The binder covers an exposed face of a β-sheet on the target, together with the loops at its edges. This surface mixes small nonpolar side chains with polar and charged ones. The target is a CGCGG family rSAM-modified RiPP protein from Haloarcula, and the binder is a helical minibinder of 82 residues.

Target sequence: MSHPHEDVPPVTTEVHDNSWSANLETPAHAEDPDVVVEQAIDAVEKTTVGNHVNLVSHADHGHPETYLFDALAEAFGDSISLEYVQQCGCGGHVTRVHREA

Starting binder sequence: MWAYLAFVGRQLDKFIARYKELKRAGDERGLNRLRRDVATLKNAYDIFYKAVMADGKIERAFKIESLMLHLNVQDFSEKINQ

Computed backbone of the complex, before any changes:
């Protein structure tokens, strides 16, 4: 049981059978980059093959290529592909994770 | 402003459900009608989205939700036009 993350709502409660977007830019995410990584992994796990999830991450943790891409590649290997999409005018970074066959 | 995001989100959800049904049924006329409806929604939302992102006084949380919806609408539009 992870007590540091007990108060953070899950990023999603359902498996997504279409492409979707996950908000990883809440105050809880800003406070703890481990929550960002954990919920990014959860979001990808809940995305069906042939679909993608757009992960919107907080700028305070830097560019997702520096911390998020490696964690996702380690967790999923060749079952995913990653691309950086854009930085929002709000400051958030968008990473698109495709679930491959 | 939040009511509009909720409306667009509900419309997108309905369109996604319609798409799955129409694909299963092989209903090409229905798919063409859906493509037009999605294009109408996307065009209206794109105008709204650009205004939101251009306004420096709009709350960050609203911009994030607007971005996520923008991505979802754009992604779905691309999918159904393949």
């Amino acid at each position: 049981m992870s007590h540091p993350h007990e108060d953070v709502p899950p990023v999603t409660t359902e498996v997504h059978d279409n492409s979707w977007s996950a908000n990883l830019e809440t105050p809880a995410h800003a406070e703890d980059p481990d929550v960002v990584v954990e919920q990014a992994i959860d979001a990808v796990e809940k995305t069906t093959v042939g679909n993608h999830v757009n992960l919107v991450s907080h700028a305070d943790h830097g560019h997702p290529e520096t911390y998020l891409f490696d964690a996702l590649a380690e967790a999923f290997g060749d079952s995913i592909s990653l691309e950086y999409v854009q930085q929002c005018g709000c400051g958030g970074h968008v990473t698109r994770v495709h679930r491959e066959a | 402003m939040w009511a509009y995001l909720a409306f667009v989100g509900r419309q997108l959800d309905k369109f996604i459900a319609r798409y799955k049904e129409l694909k299963r049924a092989g209903d090409e006329r229905g798919l063409n009608r859906l493509r037009r409806d999605v294009a109408t929604l996307k065009n209206a939302y794109d105008i709204f989205y650009k205004a939101v992102m251009a306004d420096g006084k709009i709350e960050r949380a609203f911009k994030i939700e607007s971005l996520m919806l923008h991505l979802n609408v754009q992604d779905f539009s691309e999918k159904i036009n393949q």

Helix 3 of the binder lies across the sheet, from target E25 and C90 at one end to target H52 and R96 at the other. Helix 1 reaches the target loop holding D17 and N18, and helix 2 touches target C88. All structures and effects on binding described here are computational predictions, not measurements. Each variant carries one mutation and is compared with the template, the best design up to that point.

## Variant 1: position 75

Mutating D to H at position 75 leaves the prediction about level with the starting design. In helix 3, D75 hydrogen bonds to target H52 and N54 and forms a salt bridge with target R96. Histidine gives these up but still rests against H52 and gains a hydrogen bond to target S19, while binder N72 loses its bond to the backbone of target S21. The gains and losses may offset each other. The template is unchanged.

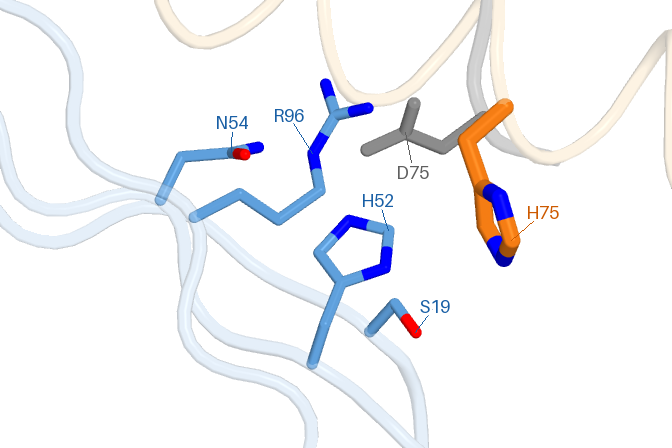
D to H at position 75, with the old side chain in gray, the new one in orange and target S19, H52, N54 and R96 in blue. Only one of the repeated predictions is pictured each time, with dashes for its possible hydrogen bonds; the text counts only contacts that most of the models share.

## Variant 2: position 16

I to Q at position 16 is predicted to be harmless but brings no gain, and it is not kept. Both side chains reach from helix 1 to lie against target N18. The amide of glutamine finds no hydrogen bond partner on the target, which may be why the added polarity makes little difference here.

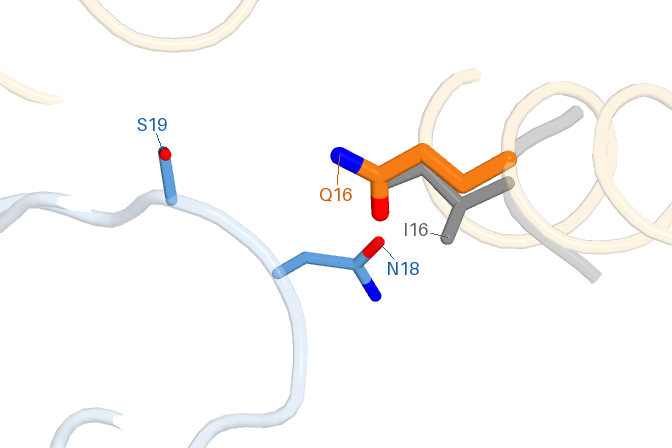
I to Q at position 16, beside target N18 and S19.

## Variant 3: position 75

With D to L at position 75, the design scores far below the template. No reliable binding arrangement is predicted, so the contacts of leucine cannot be described. Its nonpolar side chain cannot replace the bonds of aspartate to target H52, N54 and R96. Since histidine is tolerated, this patch seems to need a polar partner more than a negative charge.

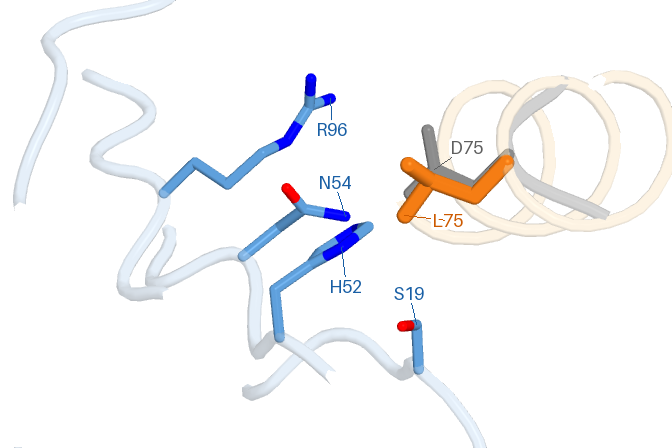
D to L at position 75, overlaid on the template's pose, with target S19, H52, N54 and R96.

## Variant 4: position 72

The mutation of N to M at position 72 comes out behind in the prediction. N72, in helix 3, sits against target W20 and hydrogen bonds to both the side chain and the backbone of target S21. Methionine makes no lasting contact with the target. Binder M53 also shifts from target C88 to G89, and binder D75 stops packing against target H52. Losing the polar link to the strand is the likely cost.

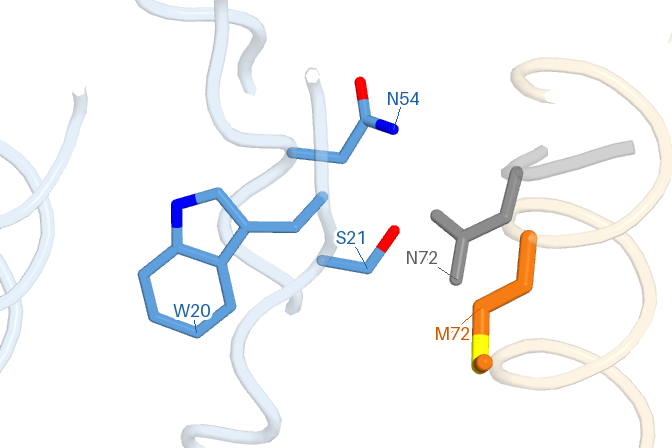
N to M at position 72, near target W20, S21 and N54.

## Variant 5: position 72

N to D at position 72 comes out ahead in the prediction, and this variant becomes the template. Aspartate has nearly the shape of asparagine and keeps the same contacts with target W20 and S21, so the contacts alone do not explain the gain. One possibility is that a charged carboxylate accepts stronger hydrogen bonds from S21 than a neutral amide does.

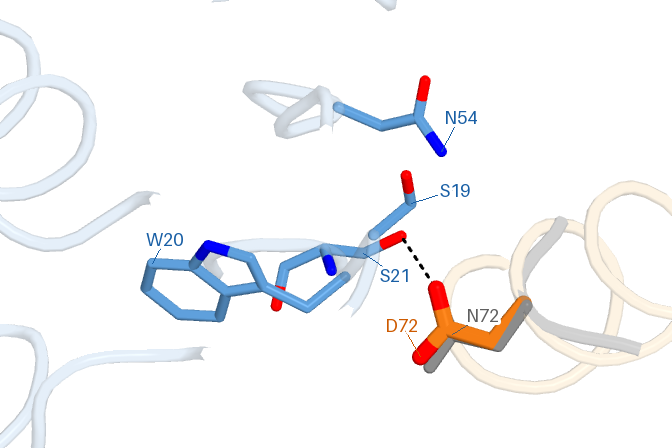
N to D at position 72, with target S19, W20, S21 and N54.

## Variant 6: position 64

Changing I to L at position 64 is predicted to be very harmful. I64, in helix 3, fits among target E25, V56 and C90, whereas leucine reaches only E25 and V56. That is a modest difference for so large an effect. The two residues are isomers, which suggests that the site is sensitive to where the side chain branches and that hydrophobicity alone is not enough.

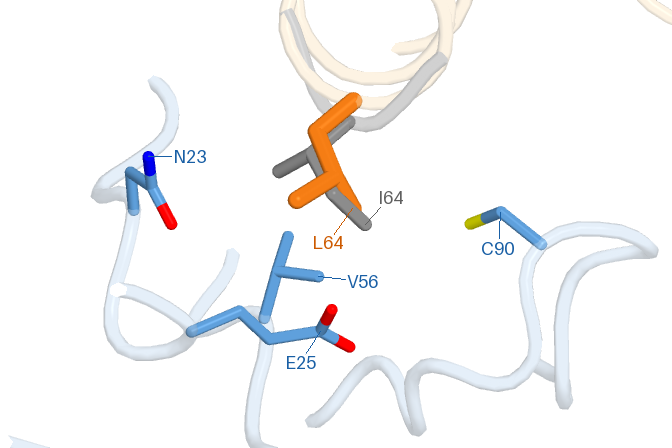
I to L at position 64, among target N23, E25, V56 and C90.

## Variant 7: position 20

The variant with K to Y at position 20 scores below the template. From helix 1, K20 forms a salt bridge with target D17 and a hydrogen bond to its backbone. Tyrosine loses both and only grazes target N18. A flexible, positively charged side chain appears to suit this acidic spot better than a neutral ring.

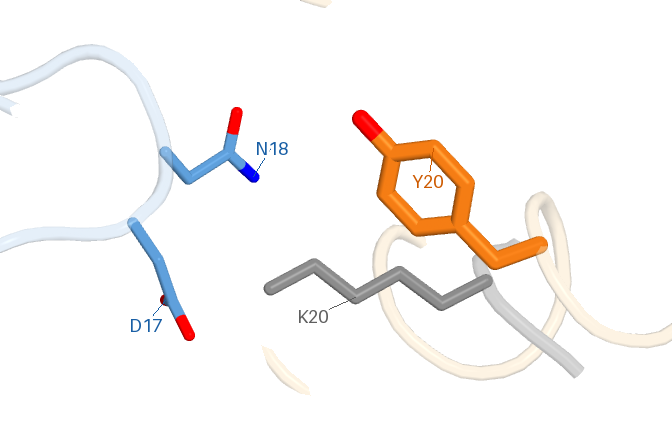
K to Y at position 20, beside target D17 and N18.

## Variant 8: position 60

R to K at position 60 makes no clear difference to the prediction, so the template keeps arginine. In helix 3, R60 pairs with target E25 and hydrogen bonds to the backbone of target C90. Lysine lies along E25 and preserves the salt bridge, but lacks the backbone bond. The charge pair is probably the more important of these interactions.

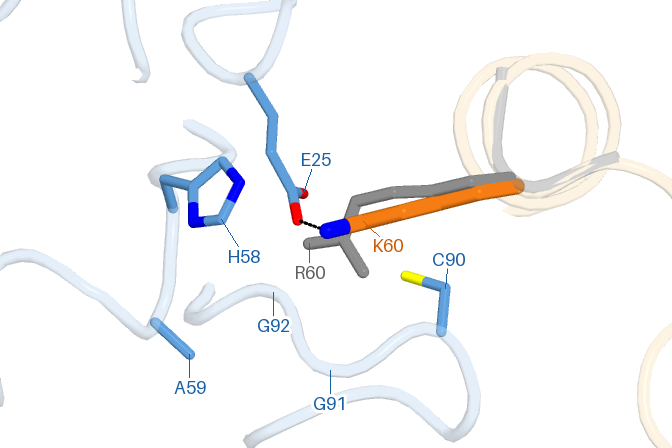
R to K at position 60, with target E25, H58 and C90 among the residues shown.

## Variant 9: position 68

Mutating M to H at position 68 puts the design far behind in the prediction. Midway along helix 3, histidine touches the same target residues as methionine: S21, A22, N23 and V56. Elsewhere, binder I16 leaves target N18, binder K20 loses its bond to the backbone of target D17, and binder D72 leaves target W20. A rigid, polar ring may settle less well on the sheet than flexible methionine, shifting the binder as a whole.

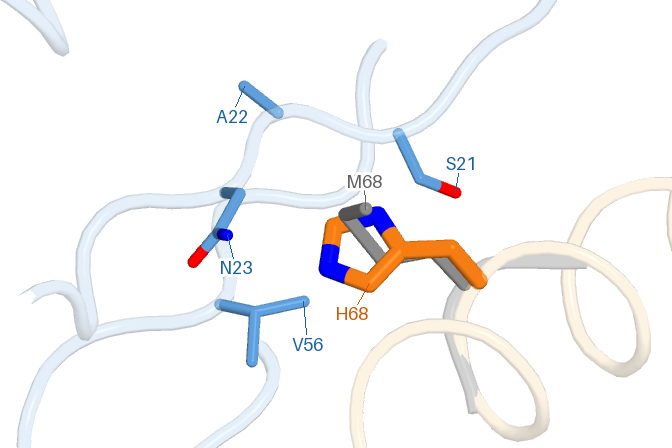
M to H at position 68, over target S21, A22, N23 and V56.

## Variant 10: position 71

L to Y at position 71 scores far below the template. L71, in helix 3, rests on target N54 and V94. Tyrosine keeps V94 and leaves N54, reaching instead to target V85 and forming a hydrogen bond with target Q86. The new bond apparently cannot make up for a poorer fit of the large ring in the space that leucine fills.

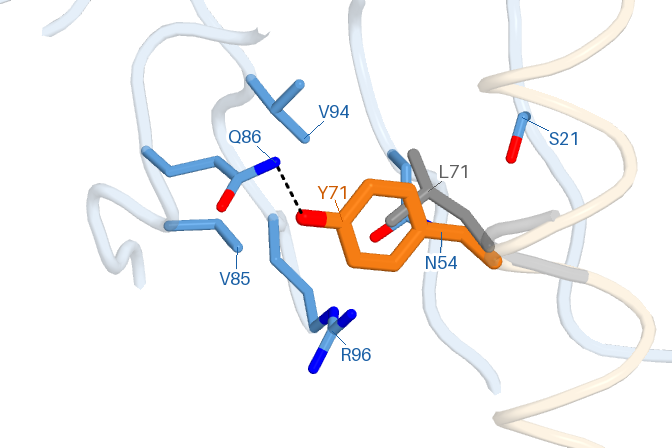
L to Y at position 71, with target residues including N54, V85, Q86 and V94.

## Variant 11: position 72

D to E at position 72 is predicted to be strongly harmful. Glutamate keeps the charge but holds none of the contacts that aspartate makes with target W20 and S21. In helix 1, I16 also parts from target N18, and K20 loses its bond to the backbone of target D17. Together with the methionine result, this suggests that position 72 needs a short side chain to meet the strand.

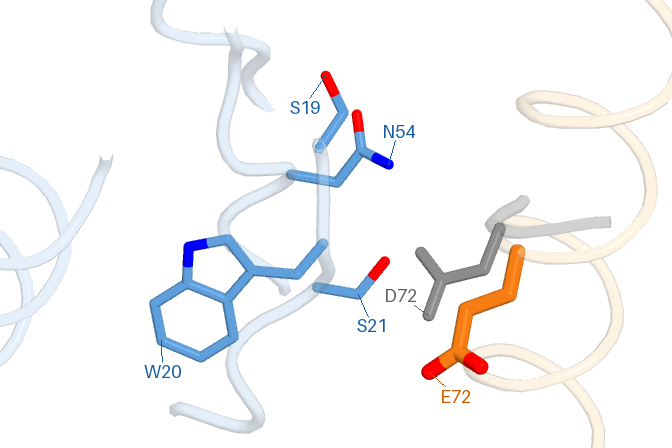
D to E at position 72, near target S19, W20, S21 and N54.

## Variant 12: position 53

With M to Y at position 53, the design scores about the same as the template, and the mutation is not adopted. M53 extends from helix 2 to target C88, while tyrosine lies against the neighboring target residues G89 and C90. One contact with this stretch seems to serve about as well as another.

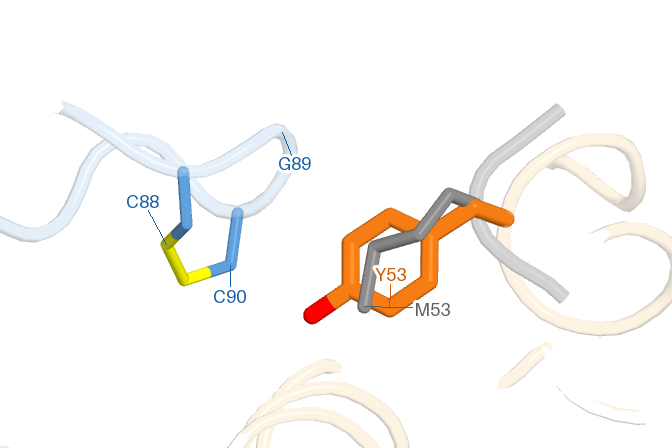
M to Y at position 53, beside target C88, G89 and C90.

## Variant 13: position 16

I to Q at position 16, now made on the template carrying D72, is predicted to be helpful and is carried forward. Glutamine lies against target N18 as isoleucine does, and nearby binder K20 gains a hydrogen bond to N18. That indirect gain may account for the improvement. The same mutation is neutral in variant 2, where the binder has N72, so its value appears to depend on the rest of the interface.

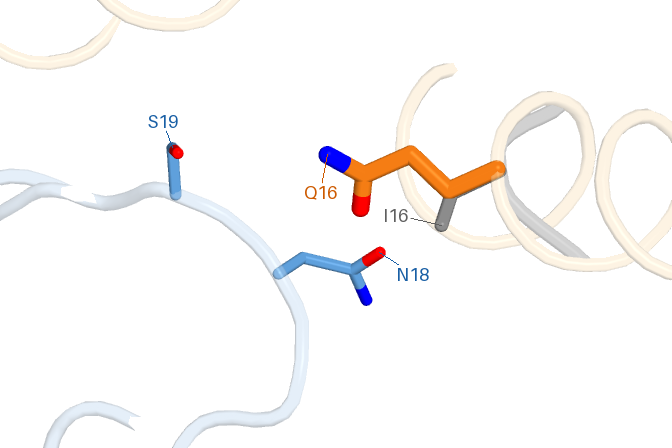
I to Q at position 16, with target N18 and S19.

## Variant 14: position 75

On the template carrying Q16 and D72, D to H at position 75 comes out ahead in the prediction and gives the new template. Histidine keeps only the packing against target H52, dropping the hydrogen bonds of aspartate and its salt bridge with target R96. Binder D72 also loses its bond to the backbone of target S21. These contacts do not explain the gain. The mutation is neutral in variant 1, so perhaps it now relieves repulsion between binder D72 and D75, one helical turn apart.

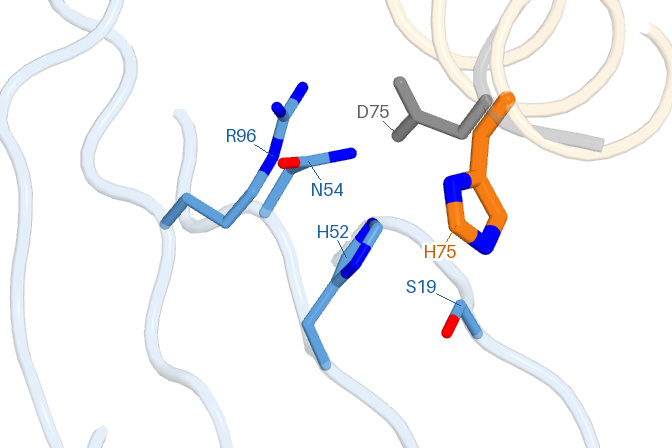
D to H at position 75, near target S19, H52, N54 and R96.

## Variant 15: position 16

Changing Q to Y at position 16 leaves the design far behind in the prediction. Tyrosine keeps the contact with target N18 and also presses against target D17, hydrogen bonding to its backbone. Meanwhile binder K20 loses its hydrogen bonds to that backbone and to N18. The bulky ring seems to make its contacts at the expense of the lysine.

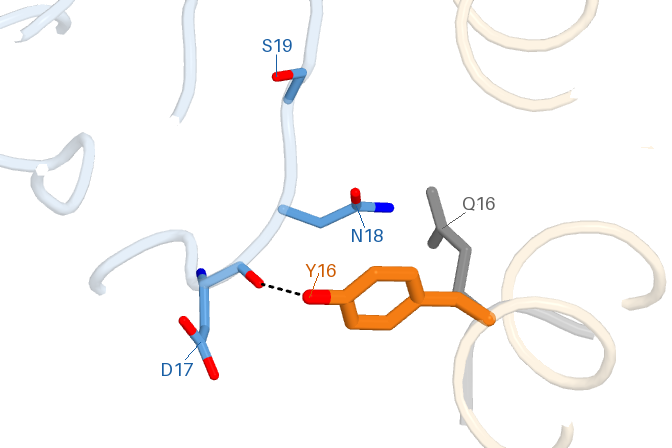
Q to Y at position 16, beside target D17, N18 and S19.

## Variant 16: position 62

F to V at position 62 is predicted to be harmless, and the template stays as it is. Neither side chain at this helix 3 position stays in touch with the target. Binder I64 loses contact with target V56 and C90, and binder E65 loses a hydrogen bond to target N23, without evident cost. The lost C90 contact is therefore unlikely to be the whole explanation for variant 6.

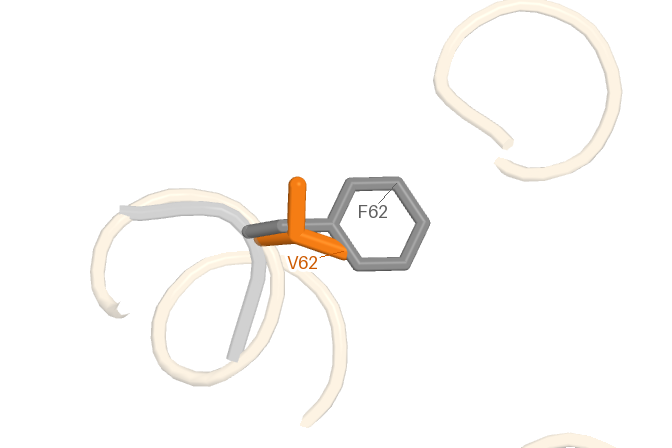
F to V at position 62, with no target residue near enough to be shown.

## Variant 17: position 11

The mutation of Q to E at position 11 scores on a par with the template and is not retained. This helix 1 position has no persistent contact with the target in either form, so the added negative charge is probably too distant to matter.

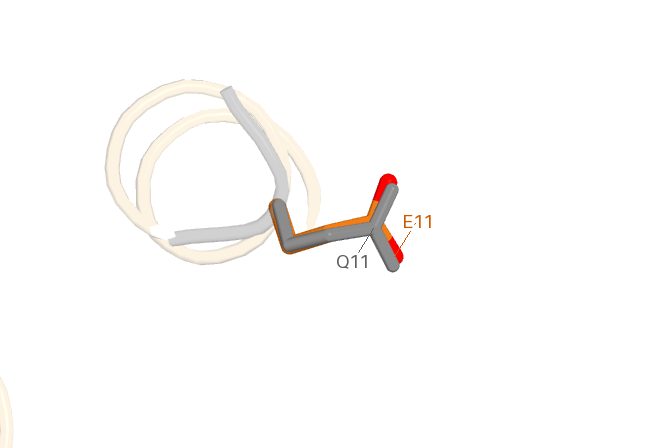
Q to E at position 11, with no target residue within drawing distance.

## Variant 18: position 71

L to R at position 71 is predicted to be very harmful. Leucine sits against target N54 and V94, but with arginine the binder cannot be placed reliably, so no new contacts can be assigned. Burying a long, charged side chain over V94, near the positive target R96, is likely unfavorable. As with tyrosine, a larger and more polar residue seems a poor substitute for leucine.

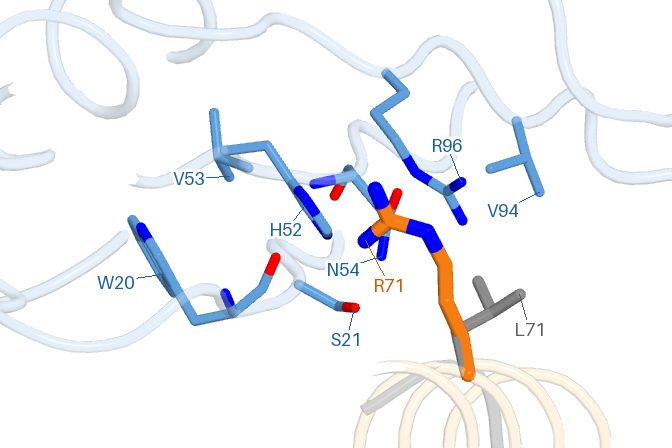
L to R at position 71, overlaid on the template's pose, with target residues including H52, N54, V94 and R96.

## The final design

The best design is variant 14, which scores far above the starting design in the prediction. It carries I to Q at position 16, N to D at position 72 and D to H at position 75.

Final binder sequence: MWAYLAFVGRQLDKFQARYKELKRAGDERGLNRLRRDVATLKNAYDIFYKAVMADGKIERAFKIESLMLHLDVQHFSEKINQ

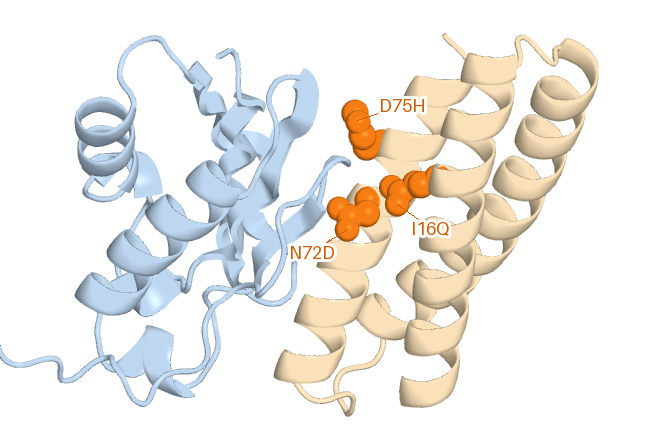
The final complex, with the target in pale blue, the binder in pale orange and the side chains that differ from the start as orange spheres.

## What the target wants from a binder

The predictions favor a helix that lays closely fitting nonpolar side chains across the sheet: binder I64 near target V56 and C90, M68 over target S21 to N23 and V56, and L71 on target N54 and V94. Binder L67 also lies on this surface but is untested. Leucine at 64, histidine at 68, and tyrosine or arginine at 71 are all strongly disfavored.

Around this core, the predictions favor polar residues of the right reach. Position 72 suits a short hydrogen bond acceptor facing target S21, preferably aspartate, and the longer glutamate and methionine are best avoided. Lysine at 20 suits target D17. With D72 in place, glutamine is favored at 16 beside target N18, and with both present, histidine is favored at 75 against target H52. Tyrosine at 16 or 20 and leucine at 75 are predicted to weaken binding.

There is more latitude at position 60, where arginine or lysine can pair with target E25, at 53, which accepts methionine or tyrosine, and at 11 and 62, which lie outside the contact surface.